# A nanobody against an Aquirhabdus glutaredoxin domain-containing protein

Target sequence: MNRPSFSTVVLILLVSFGAYHWWNKQHAQTLIAQNDSTQDMDSVRANNAARQGREVIHLYTATWCGYCKHLKASLDASGAPYLDHDVENSVEGKRYAEENHISGVPVTVVGHETVDGLDVDRLQSVFYHAGYDVKGLEM

Starting nanobody: QVQLVESGGGLVQAGDSLRLSCAASGRTFSIDSMGWFRQAPGKERERVASIILIGDTTDYADSVKGRFTISRDNAKRTLYLQMNTLKPEDTAVYYCAALDISGNIYWGQGTQVTVSS

The predicted pose of the binder on its target:
């Protein structure tokens, strides 16, 4: 005897939500492992800065963000190392974006300082106090 | 601020073409990049195509390369997505997005595209 019931639909929905959350957990764990393996050069530079007692530059970016690309180019040209956290594709980028309810990119974090977007004066100040003379921040 | 309004969605057959439009208004002079995103029921929103306005640098998701083309008309403040050889898996709500030079992201309300077999 089949009972086409509210209870059967609820159980199907609960199983579906459980599978979705389980898949998201597995996918996130996979992205963590992949992210660790693909950040070798940026991670090496950031770890060297930390070993020298400097604050590490953290960028929260998106691939379609033109200013994010410009900011990274300016840091690269100035020899200032950083960790790039893609807010759409990396585990740390997604975590930060969700927990902090960010409304845009880039977000730059150095120590306790956070700079939203392209505030060139604040970025120059935060980078200078972290020991870097970064040029070309204006677009 | 910036307002984005999508249009051009609808119901089409597999293999058909469709062109989406996104009209931008407000303080559009400060836009740095624009893109098309889509979200199918039960899936996360994904980037379909994007353009960085300085240099007209375009990029596409692998699933749409060769079929979709992003373009814009600066005089009309309009972004386009030409979608050729449509497949049922292209069925989604399509969103226009813009990023300004301050880092703010603006989203349109979306337009439904449905591709039937």
């Amino acid at each position: 005897m089949n009972r086409p019931s509210f209870s059967t639909v609820v159980l199907i929905l609960l199983v579906s939500f459980g599978a979705y959350h389980w898949w998201n957990k597995q996918h996130a764990q996979t992205l963590i492992a992949q992210n660790d393996s693909t950040q070798d050069m940026d991670s090496v530079r950031a770890n060297n800065a930390a070993r020298q007692g400097r604050e590490v530059i953290h960028l929260y970016t998106a691939t379609w963000c033109g200013y994010c690309k410009h900011l990274k180019a300016s840091l690269d040209a100035s020899g200032a190392p950083y960790l790039d956290h893609d807010v759409e594709n990396s585990v740390e980028g997604k975590r930060y974006a969700e927990e902090n309810h960010i409304s845009g990119v880039p977000v730059t974090v150095v120590g306790h300082e956070t700079v939203d977007g392209l505030d060139v004066d604040r970025l120059q100040s935060v980078f200078y106090h972290a020991g870097y003379d970064v040029k070309g921040l204006e677009m | 601020q910036v307002q984005l309004v999508e249009s051009g969605g609808g119901l089409v057959q597999a293999g058909d073409s469709l062109r989406l439009s996104c009209a931008a208004s407000g303080r559009t002079f400060s836009i740095d990049s624009m893109g098309w995103f889509r979200q199918a029921p039960g899936k996360e929103r994904e980037r379909v195509a994007s353009i960085i306005l300085i240099g007209d640098t375009t990029d596409y998701a692998d699933s749409v390369k060769g079929r979709f083309t992003i373009s814009r008309d600066n005089a009309k403040r309009t972004l386009y997505l030409q979608m050729n050889t449509l497949k049922p898996e292209d069925t989604a709500v399509y969103y226009c997005a813009a990023l300004d030079i301050s880092g703010n992201i603006y989203w349109g309300q979306g337009t439904q595209v449905t591709v039937s077999s």

The site centered on target loop residue W64, contacted by binder S33, F37, R47, A97, L99 and I105. Beside it lay C65, a helix bearing G66, Y67 and K69, and target loop S103–V105, which formed backbone hydrogen bonds with CDR3.

All structures and binding changes here were computed, not observed. Numbering is sequential along each chain. Each trial was compared with the parent, the best design up to then.

## Trial 1: L99->P + I101->V

In CDR3, L99 packed against target W64 and C65, while I101 grazed target L118. Computed binding went down sharply. No reliable pose emerged, possibly because proline distorted the loop.

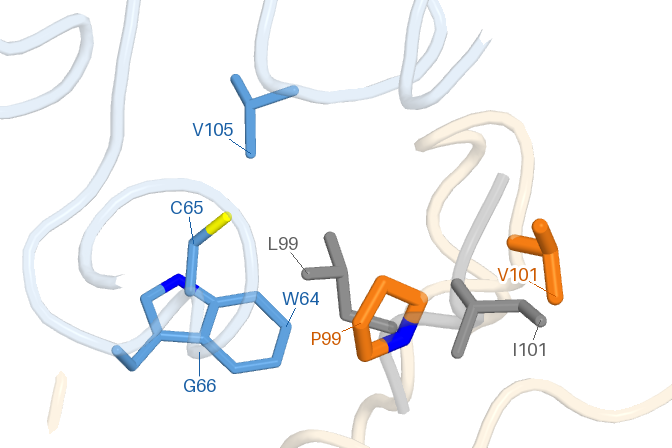
L99->P + I101->V overlaid on the parent's pose near target W64 and C65, with old side chains gray, new ones orange and target residues blue. In every panel, a dashed line is a polar contact in that particular model; the description keeps to bonds found in a majority of the models.

## Trial 2: I52->T + A97->P

I52 in CDR2 rested on target G66, and A97 in CDR3 on target W64. The predicted effect was strongly negative. The complex could not be modelled confidently; reduced hydrophobic surface or proline's rigidity could have been responsible.

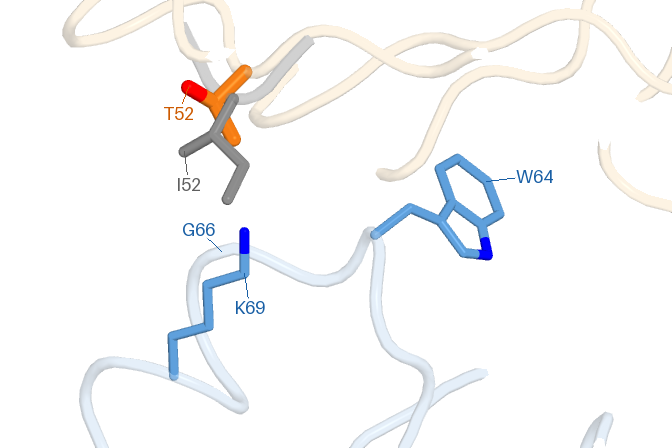
I52->T near target W64, G66 and K69.

## Trial 3: L99->R + I101->V

The binder residues touching target W64, C65 and L118 changed again. Computed binding went far down, leaving no dependable pose. Burying arginine's charge was a plausible cause, though the valine might have contributed.

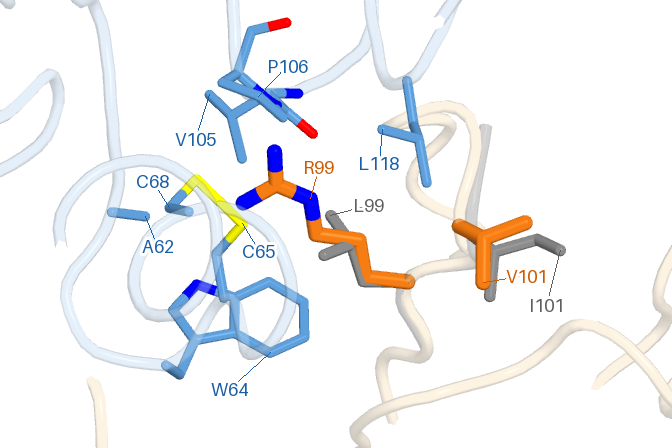
L99->R + I101->V overlaid on the parent's pose near target W64, C65 and L118.

## Trial 4: A98->M + I101->Y

In CDR3, A98 only brushed target W64, and I101 target L118. The predicted effect was positive, and this variant became the parent. M98 stayed peripheral, but Y101 packed against target Y67, L118 and M139 and made a backbone hydrogen bond with L118. Its longer reach may have helped, although neither mutation was tested alone.

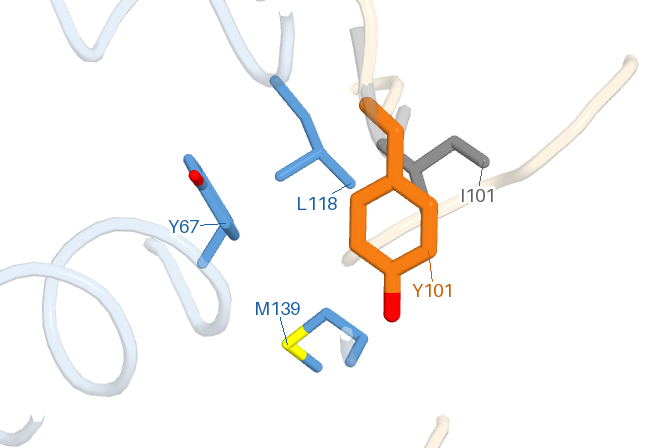
I101->Y near target Y67, L118 and M139.

## Trial 5: I52->N

Binder I52 now lay against target G66 and K69. Computed binding went down steeply. N52 held no lasting contact, and both S33's packing on target W64 and Y101's hydrogen bond disappeared. A polar amide probably could not replace the hydrophobic support that seated the binder.

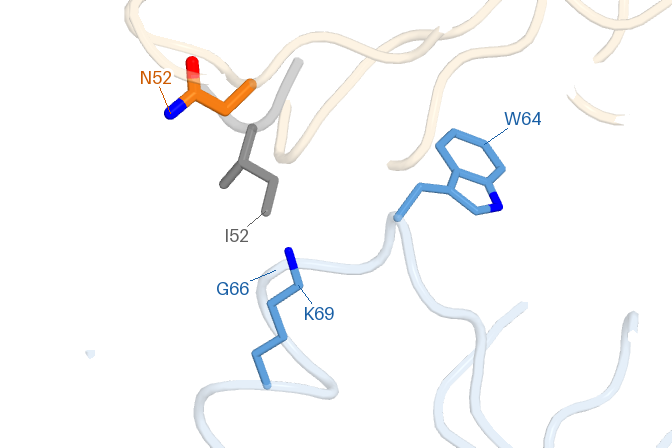
I52->N near target W64, G66 and K69.

## Trial 6: Y101->K + N104->Y

Binder Y101 touched target Y67, L118 and M139, while N104 in CDR3 skimmed target S103 and G104. Computed binding went up, and both mutations were carried forward. K101 retained only the Y67 contact, and Y104 packed on target S103. The new ring may have outweighed the losses, but the two effects were not separated.

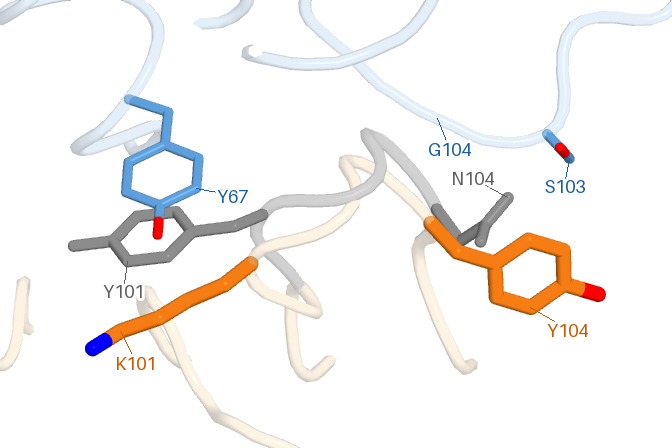
Y101->K + N104->Y near target Y67, S103 and G104, with the old binder overlaid on the new pose.

## Trial 7: D32->R + S50->K

D32 in CDR1 hydrogen-bonded to the backbone of target G66 and Y67, and S50 in CDR2 touched target W64. The predicted effect was heavily negative, with no credible pose. Aspartate suits the free backbone NH groups at a helix's start, so arginine probably forfeited that match; lysine may also have crowded W64.

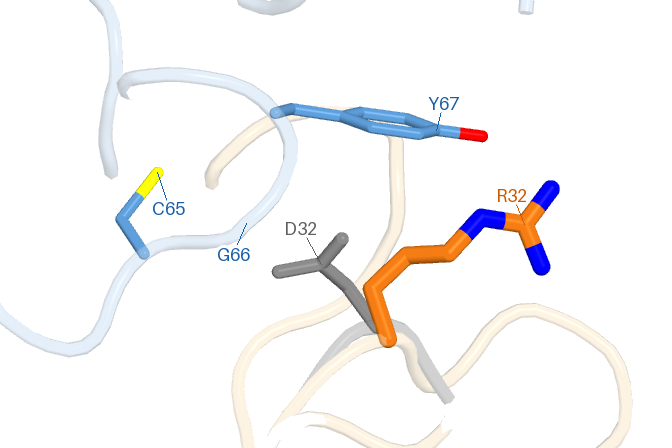
D32->R overlaid on the parent's pose near target C65, G66 and Y67.

## Trial 8: I54->M + I105->L

I54 in CDR2 scarcely reached target M139. I105 in CDR3 packed on target W64 and G104 and shared a backbone hydrogen bond with target S103. Computed binding went down. M54 packed against M139, but L105 lost the G104 contact, suggesting that isoleucine's branching fitted better, though either mutation could have mattered.

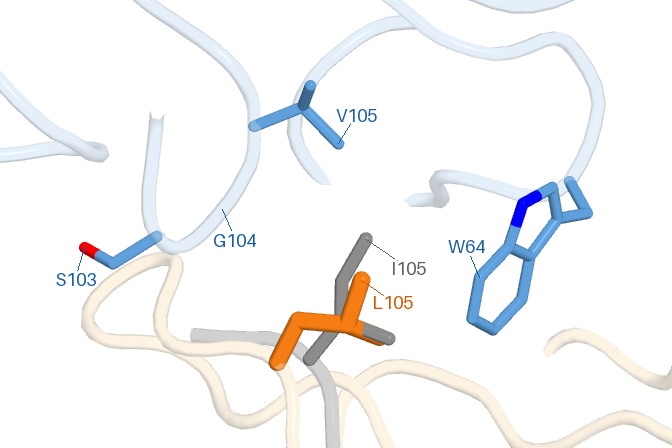
I105->L near target W64, S103 and G104.

## Trial 9: L99->I

Binder L99 at this stage contacted target W64, C65 and V105. The predicted effect was positive, making this the new parent. I99 kept W64 and C65 but lost V105, so the contacts did not explain the gain. Branching closer to the backbone may have steadied CDR3.

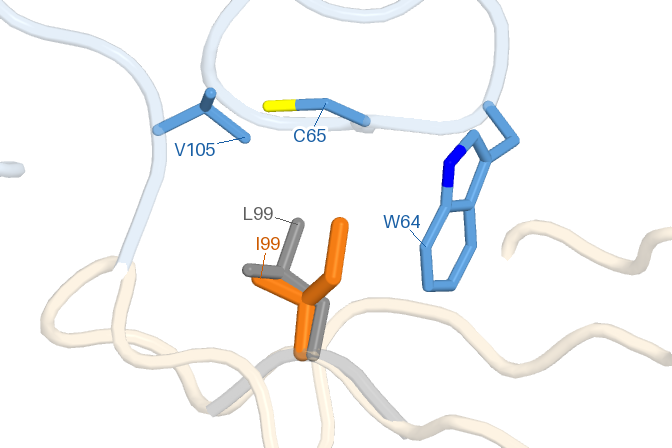
L99->I near target W64, C65 and V105.

## Trial 10: S33->D + I52->V

S33 in CDR1 packed on target W64 and hydrogen-bonded to its backbone; binder I52 spanned target W64, G66 and K69. Computed binding went down a long way. D33 touched W64 and C65 and bonded instead to the G66 backbone, which binder D32 released. V52 reached only W64. Competing aspartates and a shortened side chain may both have loosened the grip on the helix.

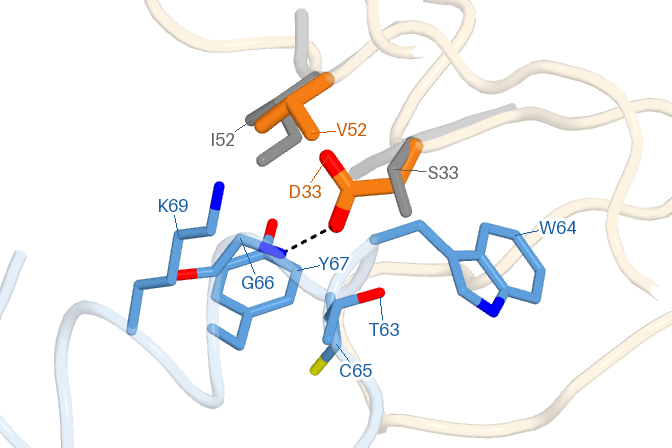
S33->D + I52->V near target W64, G66 and K69.

## Trial 11: I99->R

Binder I99 sat against target W64 and C65. A large negative effect was predicted, and the pose became uncertain. This single mutation suggested that the nonpolar niche could not accommodate a long, charged side chain.

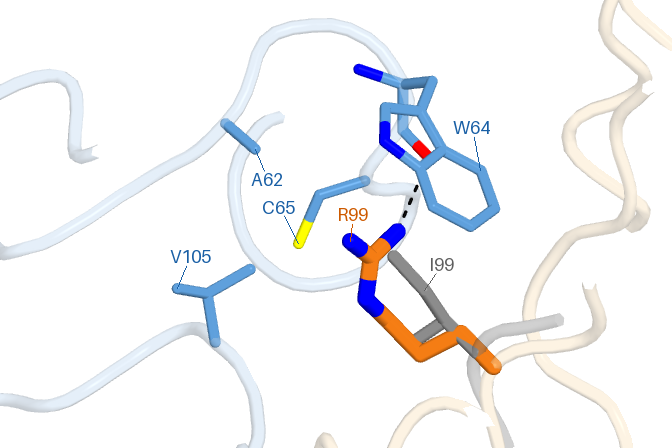
I99->R near target W64, C65 and V105.

## Trial 12: S102->N + G103->N

In CDR3, S102 lightly touched target G117 and L118, and G103 made a backbone hydrogen bond with target V105. Computed binding went down. N102 had no persistent contact, while N103 kept the bond and packed on V105 and G117; binder D32 gained packing on target Y67. These contacts did not account for the decline, but the turn may have needed glycine's flexibility.

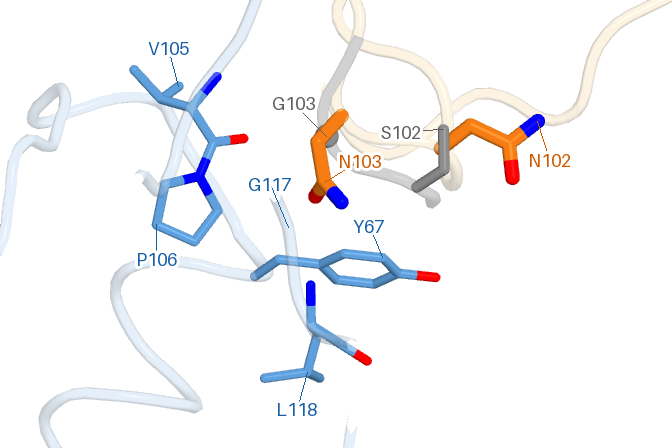
S102->N + G103->N near target V105, G117 and L118.

## Trial 13: D32->E + I99->W

Binder D32 bonded to the backbone of target G66 and Y67, and I99 adjoined target W64 and C65. The predicted effect was severely negative. No trustworthy pose remained: glutamate may have overshot the helix's start, or tryptophan may have overfilled the niche.

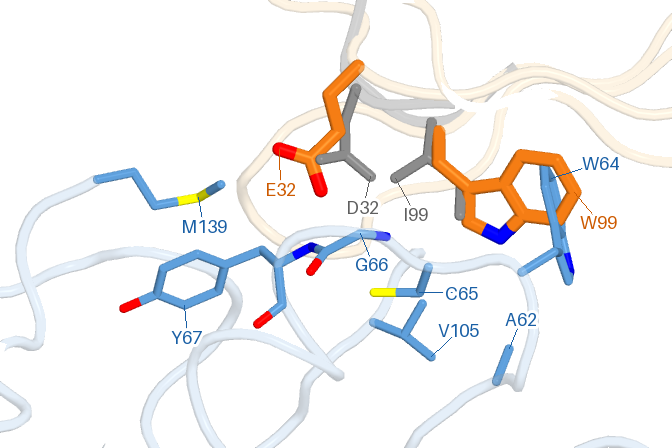
D32->E + I99->W overlaid on the parent's pose near target W64, C65, G66 and Y67.

## Trial 14: I105->A

Binder I105 combined packing on target W64 and G104 with a backbone bond to target S103. Computed binding went down. A105 preserved the bond but lost the packing, implying that the side chain itself contributed.

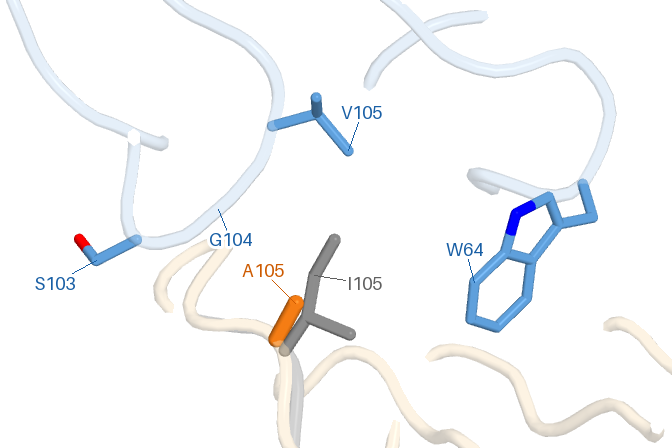
I105->A near target W64, S103 and G104.

## Trial 15: S50->L + Y104->Q

Binder S50 touched target W64, and Y104 leaned on target S103. The predicted effect was negative and large. L50 still met W64, Q104 added hydrogen bonds to S103, and binder I54 reached target G66. However, binder R47 lost W64, and I52 lost target G66 and K69. Leucine's bulk may have displaced these neighbors, though removing the tyrosine could also have hurt.

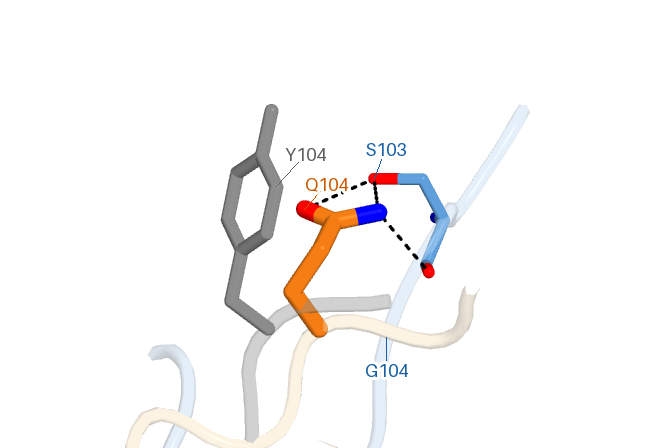
Y104->Q near target S103 and G104.

## What the target wants

The best design came from trial 9 and carried A98->M + L99->I + Y101->K + N104->Y. Its computed binding was far above the start's, with a confidently modelled interface.

Final nanobody: QVQLVESGGGLVQAGDSLRLSCAASGRTFSIDSMGWFRQAPGKERERVASIILIGDTTDYADSVKGRFTISRDNAKRTLYLQMNTLKPEDTAVYYCAMIDKSGYIYWGQGTQVTVSS

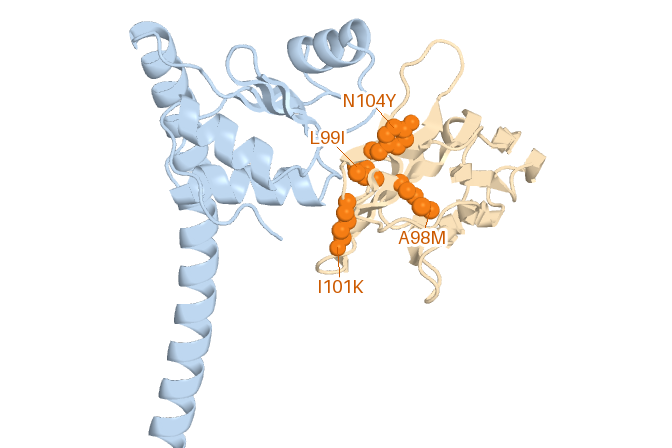
The final complex, with the target pale blue, the binder pale orange and side chains differing from the start as orange spheres.

The predictions favored enclosing target W64 with branched hydrophobic side chains, best supplied by binder I52, I99 and I105, alongside small S33 and S50. Binder F37, R47 and A97 completed this enclosure, and framework E44 formed a salt bridge with target K94.

They also favored binder D32 at the start of the target helix, and backbone hydrogen bonds from binder G103 and I105 to target V105 and S103. Long side chains were accommodated at binder positions 98 and 101, as was an aromatic ring at 104.

The clearest things to avoid were arginine at binder position 99, asparagine at 52 and truncation at 105. Prolines in CDR3, larger residues at 32 or 50, and asparagines at 102 and 103 were disfavored too, although they were tested only in pairs of mutations.